# Substitutions in a nanobody modeled against a DUF4102 domain-containing protein

Target, a DUF4102 domain-containing protein from Enterobacteriaceae: MALTDLAIRHARLLGKAYRLSDCHGLYIQVNPSGSKLWYLKFRFGNKKNRMALGPYPLISLVLAREKQADRRRLILEGINPAEKRREEKRGGEPLYTLSPWRANGSPAT

Starting nanobody (VHH): QVQLVETGGGLVQPGGSLRLSCTASGFISSLYSRTWYRQAPGKQRELVAVISKSGSISNYTDSVRGRFTISRDNTKNMVYLQMNSLKPEDTAVYYCNVLNSDSWGQGTQVTVSS

This is the structural model for those sequences.
Amino acid sequence: MALTDLAIRHARLLGKAYRLSDCHGLYIQVNPSGSKLWYLKFRFGNKKNRMALGPYPLISLVLAREKQADRRRLILEGINPAEKRREEKRGGEPLYTLSPWRANGSPAT
Amino acid sequence: QVQLVETGGGLVQPGGSLRLSCTASGFISSLYSRTWYRQAPGKQRELVAVISKSGSISNYTDSVRGRFTISRDNTKNMVYLQMNSLKPEDTAVYYCNVLNSDSWGQGTQVTVSS
């Protein structure tokens, strides 16, 4: 069932973190401290990924859903939203040539 | 290839103003919500402001509400952060981002000191 702002605002604090799910892999984690953090689960290639979208209420339910849609759009463009860009030049390593997406290595972590 | 470039930082006295700019390439910026983050020395990066893809919805962390304004110009693929009434605690490297992703620019340094 899709979330509502009311459900998020009235979520009870428990002794351990728990999740309230929305749609399309979007969920909010309710921590014992009272902090509420948006996360998105998604697949890129054949790997499962998770990324943080930001804290509630700074990121409202509407904006969290928009950011979820933004991630899906990037995936359709071949860009892994969770993958690190390996264009860092430490140690003089070769440039990463751009492919439509960078397979594996980053998404699970 | 996604690239993010932040500009407009500098040294300013308390009470002063700065306008940060973010250019983005490698994706169609107007299709995405945009964010500003900052990272002070020894601190974790924190989200400062967010703006919806149309620009009709924006929000701010409490410490900057009323002083900072996020805006965007989708015809130029630009995102801005107008920072007024700057305080020493606003000193940080400021970053723009499209999705809270691993694609980060170099950031722009903002230093507020007397």
């Amino acid at each position: 069932m899709a979330l509502t702002d009311l459900a998020i605002r009235h979520a009870r604090l428990l002794g351990k973190a728990y999740r309230l799910s929305d749609c399309h892999g979007l969920y909010i984690q309710v921590n014992p401290s009272g902090s509420k953090l948006w996360y998105l689960k998604f697949r890129f290639g054949n790997k499962k990924n998770r990324m943080a979208l930001g804290p509630y209420p700074l990121i409202s339910l509407v904006l969290a859903r928009e950011k979820q849609a933004d991630r899906r759009r990037l995936i359709l463009e071949g860009i892994n939203p969770a993958e690190k860009r390996r264009e860092e030049k430490r140690g003089g390593e070769p440039l990463y040539t751009l492919s439509p997406w960078r397979a594996n290595g980053s998404p699970a972590t | 290839q996604v690239q993010l470039v932040e500009t407009g930082g500098g040294l300013v006295q308390p009470g002063g103003s700065l306008r940060l700019s973010c250019t983005a390439s490698g994706f169609i910026s107007s299709l995405y919500s945009r964010t500003w983050y900052r990272q002070a020395p020894g601190k974790q990066r924190e989200l400062v402001a967010v703006i919806s893809k149309s620009g009709s919805i924006s929000n701010y962390t409490d410490s900057v509400r009323g002083r900072f304004t996020i805006s965007r110009d989708n015809t130029k693929n630009m995102v801005y952060l107008q920072m007024n009434s700057l305080k020493p605690e606003d000193t940080a490297v400021y970053y723009c981002n499209v999705l809270n992703s691993d694609s980060w620019g170099q950031g722009t340094q903002v230093t507020v000191s007397s």

The site centered on the target's helical stretch from Val62 to Glu77, flanked by the Met51–Pro55 strand and the Pro57–Ile59 and Ile79–Ala82 loops. Numbering is sequential along each chain, not an antibody scheme. All structures and effects on binding were inferred from computational prediction, not measured. Each step made substitutions in the baseline, the best nanobody so far.

## Ser33Asn, Ser52Thr and Ser103Arg

Ser33 in CDR1 hydrogen-bonded to target Asp70 and packed against Glu66. Ser52 in CDR2 grazed target Leu63 and Glu66, and Ser103 in CDR3 had no stable contact. Together, the substitutions yielded a looser predicted binder. No reliable pose emerged, and their effects could not be separated.

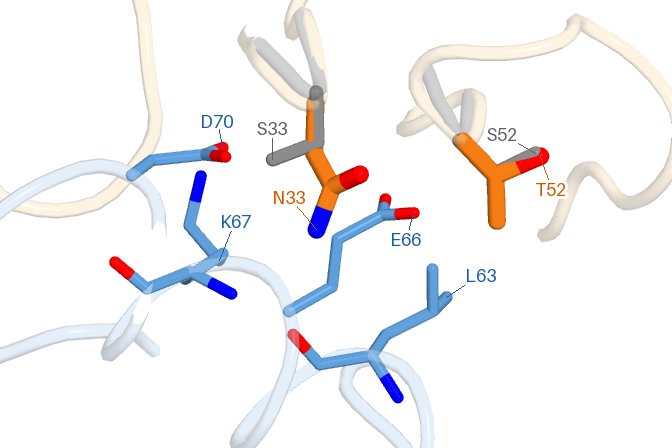
Ser33Asn and Ser52Thr, superposed near target Leu63, Glu66, Lys67 and Asp70, with old side chains gray, new ones orange and target residues blue. The close-ups each come from a single predicted structure, whose polar contacts are dashed; the description keeps to bonds found in a majority of the models.

## Ser52Leu

This step changed only Ser52, at the edge of target Leu63 and Glu66. Versus the baseline, the variant was predicted to be the weaker binder. It could not be placed confidently, suggesting little room for leucine.

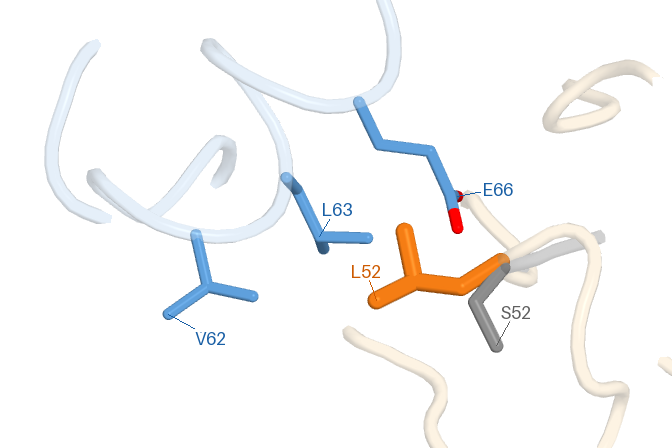
Ser52Leu, superposed near target Val62, Leu63 and Glu66.

## Ser33Pro, Asn100Ile and Ser101Asp

Ser33 bonded to target Asp70. In CDR3, Asn100 hydrogen-bonded to the backbone of target Leu53, and Ser101 brushed Met51 and Pro81. Predicted binding after these substitutions was weaker, with an uncertain pose. Proline and isoleucine lack hydrogen-bond donors in their side chains, which may have contributed.

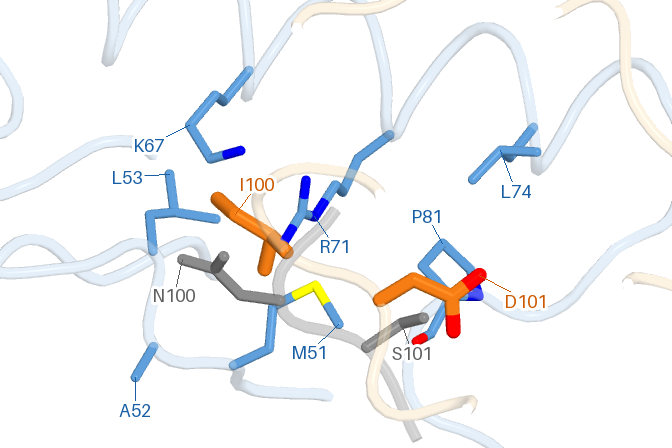
Asn100Ile and Ser101Asp, superposed near target Met51, Leu53 and Pro81.

## Tyr32Ile, Thr35Ser and Lys53Val

In CDR1, Tyr32 lay against target Asp70, Arg73 and Leu74 and hydrogen-bonded to Glu77, while Thr35 grazed Lys67. Lys53 in CDR2 packed on target Glu66 and bonded to it through its backbone. According to the model, the combination likely diminished binding. No dependable pose remained, possibly reflecting the loss of tyrosine's ring and hydroxyl.

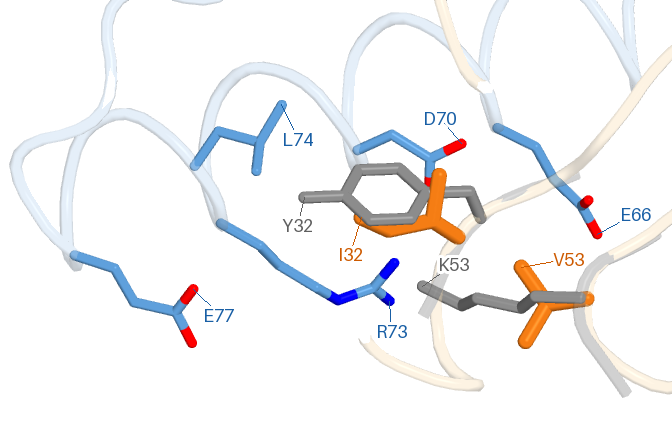
Tyr32Ile and Lys53Val beside target Glu66, Asp70, Arg73, Leu74 and Glu77.

## Asn59Leu

Asn59 in CDR2 hydrogen-bonded to the backbone of target Pro57 and Leu58. When modeled, the substitution appeared to impair binding and left the pose unresolved. Leucine is similar in size but cannot form those bonds, so the loop probably needed a polar partner.

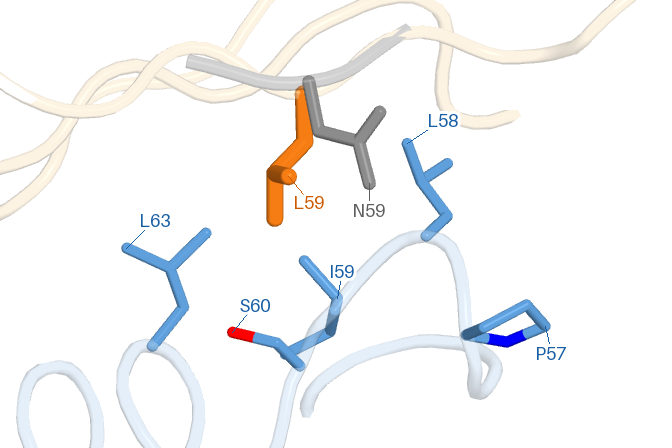
Asn59Leu, superposed near target Pro57, Leu58 and Ile59.

## Tyr32Asp, Ser33Arg and Asp102Gly

Tyr32 and Ser33 both contacted target Asp70, and Asp102 in CDR3 rested against target Glu83 and Lys84. These substitutions yielded a looser predicted binder with no credible placement. Aspartate might have been repelled by target Asp70 and Glu77, and arginine might have been too bulky, but neither was isolated.

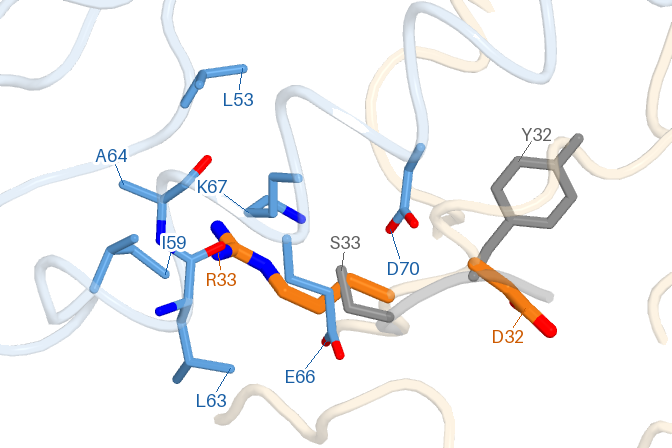
Tyr32Asp and Ser33Arg, superposed near target Glu66, Lys67 and Asp70.

## Ser33Thr, Lys53Arg and Leu99Gly

Ser33 bonded to target Asp70, Lys53 met Glu66 near the like-charged Arg73, and Leu99 in CDR3 packed against Asp70, Arg71 and Leu74. The variant was predicted to be the stronger binder and became the baseline.

In a shifted pose, Thr33 kept the Asp70 bonds and also touched target Lys67. Arg53 added a salt bridge to target Asp70 and a bond to the Glu66 backbone. Gly99 made little contact, while Asn100 gained a bond to target Lys67. The added polar contacts may have helped, although no single substitution could be credited.

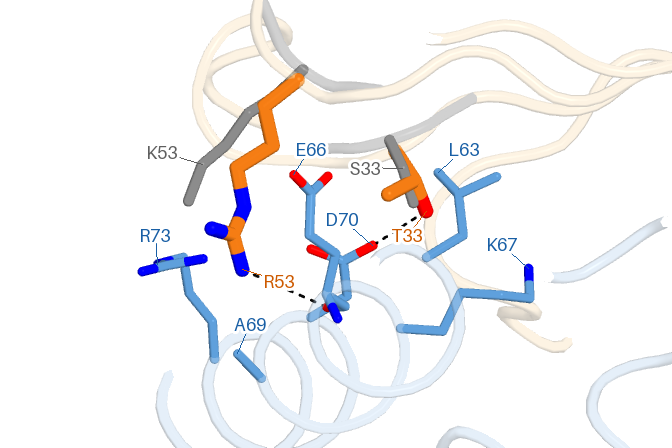
Lys53Arg and Ser33Thr, superposed near target Glu66, Lys67, Asp70 and Arg73.

## Val98Lys

Val98 in CDR3 only skimmed target Leu74. Predicted binding after the substitution was much weaker, and the pose was undetermined. A long, charged side chain may have fitted poorly beside that leucine or disturbed the base of CDR3.

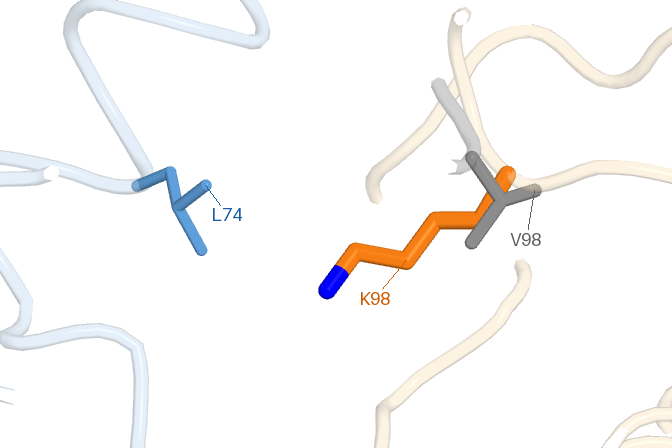
Val98Lys beside target Leu74.

## Thr33Leu, Arg53Lys and Ser101Gly

Thr33 and Arg53 both engaged target Glu66 and Asp70, while Ser101 lightly touched Arg71, Leu74, Ile79 and Pro81. From the model, the combination likely diminished binding. It had no trustworthy pose, with the loss of the Thr33 hydroxyl one plausible cause.

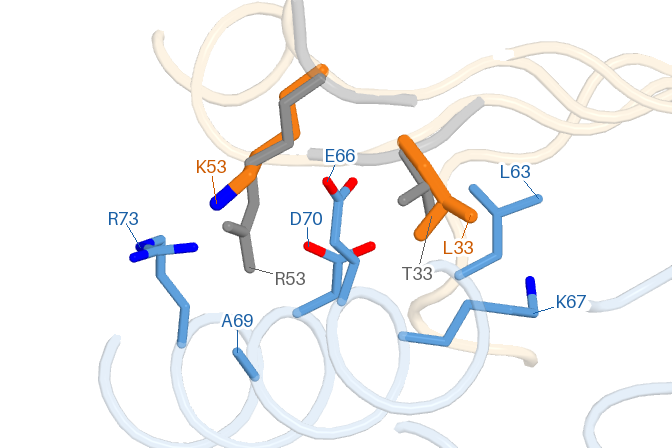
Arg53Lys and Thr33Leu, superposed near target Glu66, Lys67 and Asp70.

## Arg34Ser

Arg34 in CDR1 had no persistent contact with the target. Modeled alone, the substitution appeared to enhance binding and was carried forward. Ser34 made no stable contact either, but the pose shifted and neighboring Thr35 gained a hydrogen bond to target Lys67. The benefit was probably indirect, perhaps through the shape of CDR1.

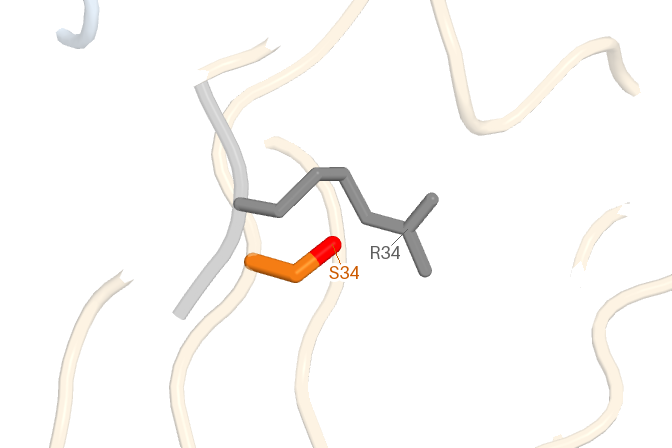
Arg34Ser, with no target residue close enough to be drawn.

## Thr33Ala

Thr33 packed against target Glu66 and Lys67 and bonded to Asp70 through both backbone and side chain. The substitution yielded a far looser predicted binder that could not be positioned reliably. Alanine adds no bulk, so the lost hydroxyl was the likely cause. This fitted the earlier variants with asparagine, proline, arginine or leucine here.

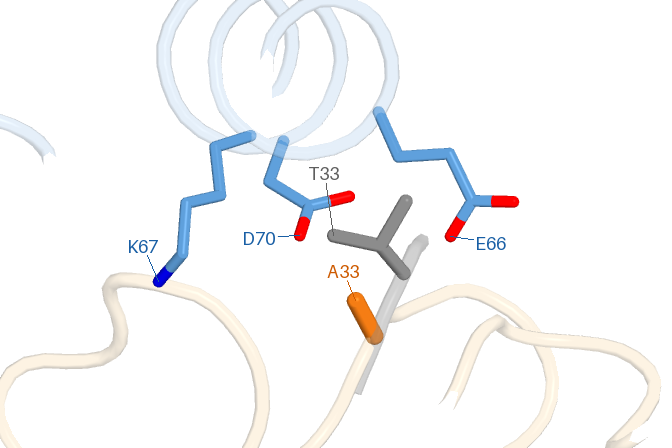
Thr33Ala beside target Glu66, Lys67 and Asp70.

## Ile28Asp, Arg53Lys and Ser58Ala

Ile28 in CDR1 and Ser58 in CDR2 had no steady contacts. Arg53 still met target Glu66 but no longer bridged to Asp70. The variant was predicted to bind about as well as the baseline, which was retained. Lys53 kept the Glu66 contacts and the other two stayed off the target, which may explain the tolerance. The pose shifted, and Asn100 lost its bond to target Lys67.

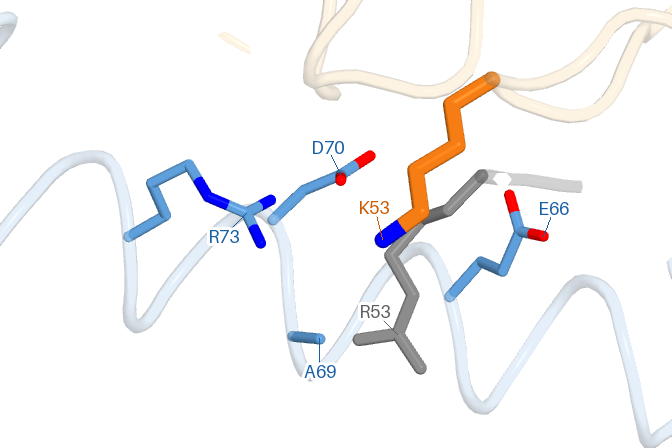
Arg53Lys beside target Glu66, Asp70 and Arg73.

## Phe27Met, Ile28Asn and Ser34Thr

Phe27 in CDR1 packed against target Ile79, whereas Ile28 and Ser34 made no lasting contact. Predicted binding after these substitutions was stronger, and all were carried forward. Met27 still met target Ile79, Asn28 and Thr34 stayed clear, and Thr33 lost its packing on target Lys67. These contacts did not explain the gain.

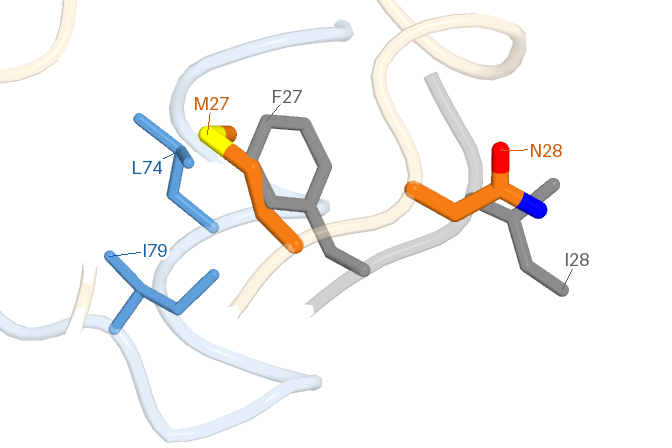
Phe27Met and Ile28Asn near target Leu74 and Ile79.

## Met27Phe, Ser58Thr and Ser101Leu

Met27 packed on target Ile79 and Ser101 on Leu74, while Ser58 had no stable partner. The model indicated that the set likely diminished binding. In a shifted pose, Phe27 only grazed target Ile79, Leu101 still met Leu74, and Thr58 remained free. Asp102 lost its packing on target Pro81 and its bond to the Ala82 backbone, so the bulkier residues may have loosened the fit to this loop.

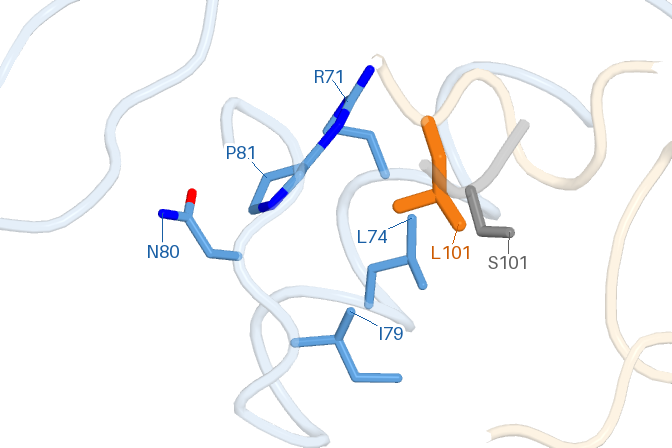
Ser101Leu beside target Leu74, Ile79 and Pro81.

## Met27Phe, Asn28Thr and Arg53Lys

Met27 touched target Ile79, Asn28 had no steady contact, and the Arg53 backbone bonded to target Glu66. When modeled, the combination appeared to impair binding severely.

The pose shifted, and Phe27 met target Leu74 instead. Thr28 gained hydrogen bonds to target Glu77, Thr33 gained one to Glu66, and Lys53 kept its backbone bond. However, Leu31 left target Arg73 and Ser101 left Leu74. The new bonds apparently did not offset the disturbed packing.

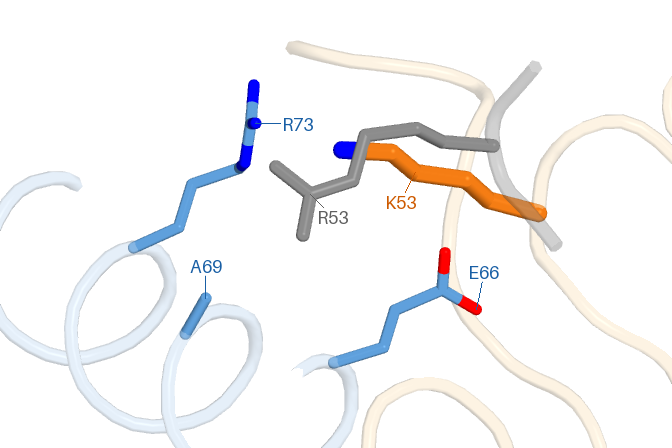
Arg53Lys beside target Glu66, Ala69 and Arg73.

## Leu31Phe

Leu31 in CDR1 packed against target Arg73. The substitution yielded a looser predicted binder. Phe31 kept that contact, while Asp102 traded its hold on target Ala82 for a salt bridge to Lys84. The local contacts offered no clear explanation.

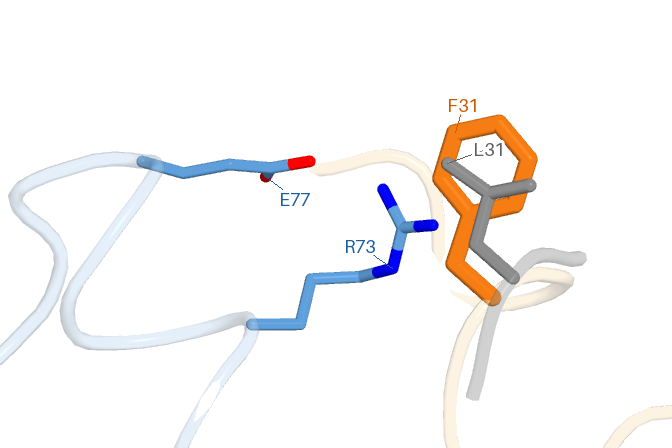
Leu31Phe beside target Arg73 and Glu77.

## Tyr32Lys

Tyr32 covered target Asp70, Arg73 and Leu74 and bonded to Glu77. Versus the baseline, the variant was predicted to be a much weaker binder. Lys32 formed a salt bridge with target Glu77 but lost Arg73. As the pose shifted, Met27 left target Ile79 and Leu31 left Arg73. The ring's broad packing probably mattered more than charge pairing, consistent with the isoleucine and aspartate variants.

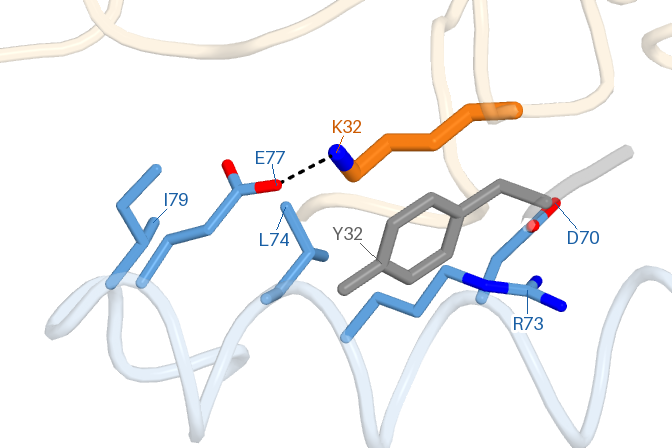
Tyr32Lys beside target Asp70, Arg73, Leu74 and Glu77.

## Resulting design and site preferences

The best design carried Phe27Met, Ile28Asn, Ser33Thr, Arg34Thr, Lys53Arg and Leu99Gly. Its modeled interface was confident, and its predicted binding was far stronger than at the start.

Final sequence: QVQLVETGGGLVQPGGSLRLSCTASGMNSSLYTTTWYRQAPGKQRELVAVISRSGSISNYTDSVRGRFTISRDNTKNMVYLQMNSLKPEDTAVYYCNVGNSDSWGQGTQVTVSS

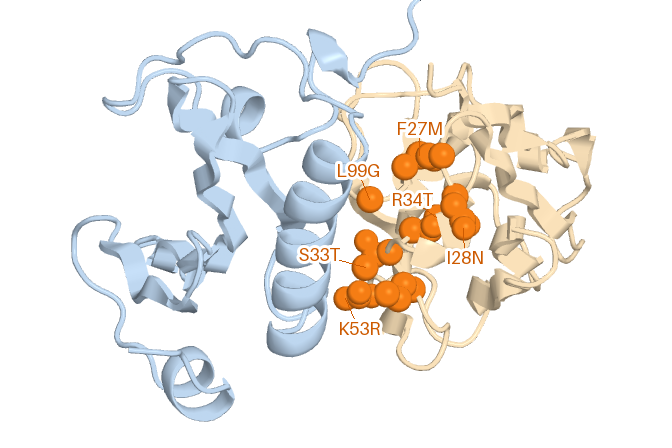
The final complex, with the target pale blue, the nanobody pale orange and side chains differing from the start as orange spheres.

The predictions favored a small hydroxyl side chain at nanobody position 33 for target Asp70, tyrosine at 32 across Arg73, Leu74 and Glu77, and asparagine at 59 for the Pro57–Leu58 backbone. Position 53 accepted arginine or lysine beside target Glu66. The best designs had serine or threonine at 34, leucine at 31 and methionine at 27, although methionine was never tested alone.

Nanobody Leu47, Val50 and Ile57, never varied, covered the target's hydrophobic Leu58, Ile59, Val62 and Leu63. Nanobody Asp102 paired with target Arg71 and the Ala82 backbone. The predictions argued against leucine at 52 or 59, lysine at 32 or 98, phenylalanine at 31, alanine at 33, and new polar contacts gained at the expense of established packing.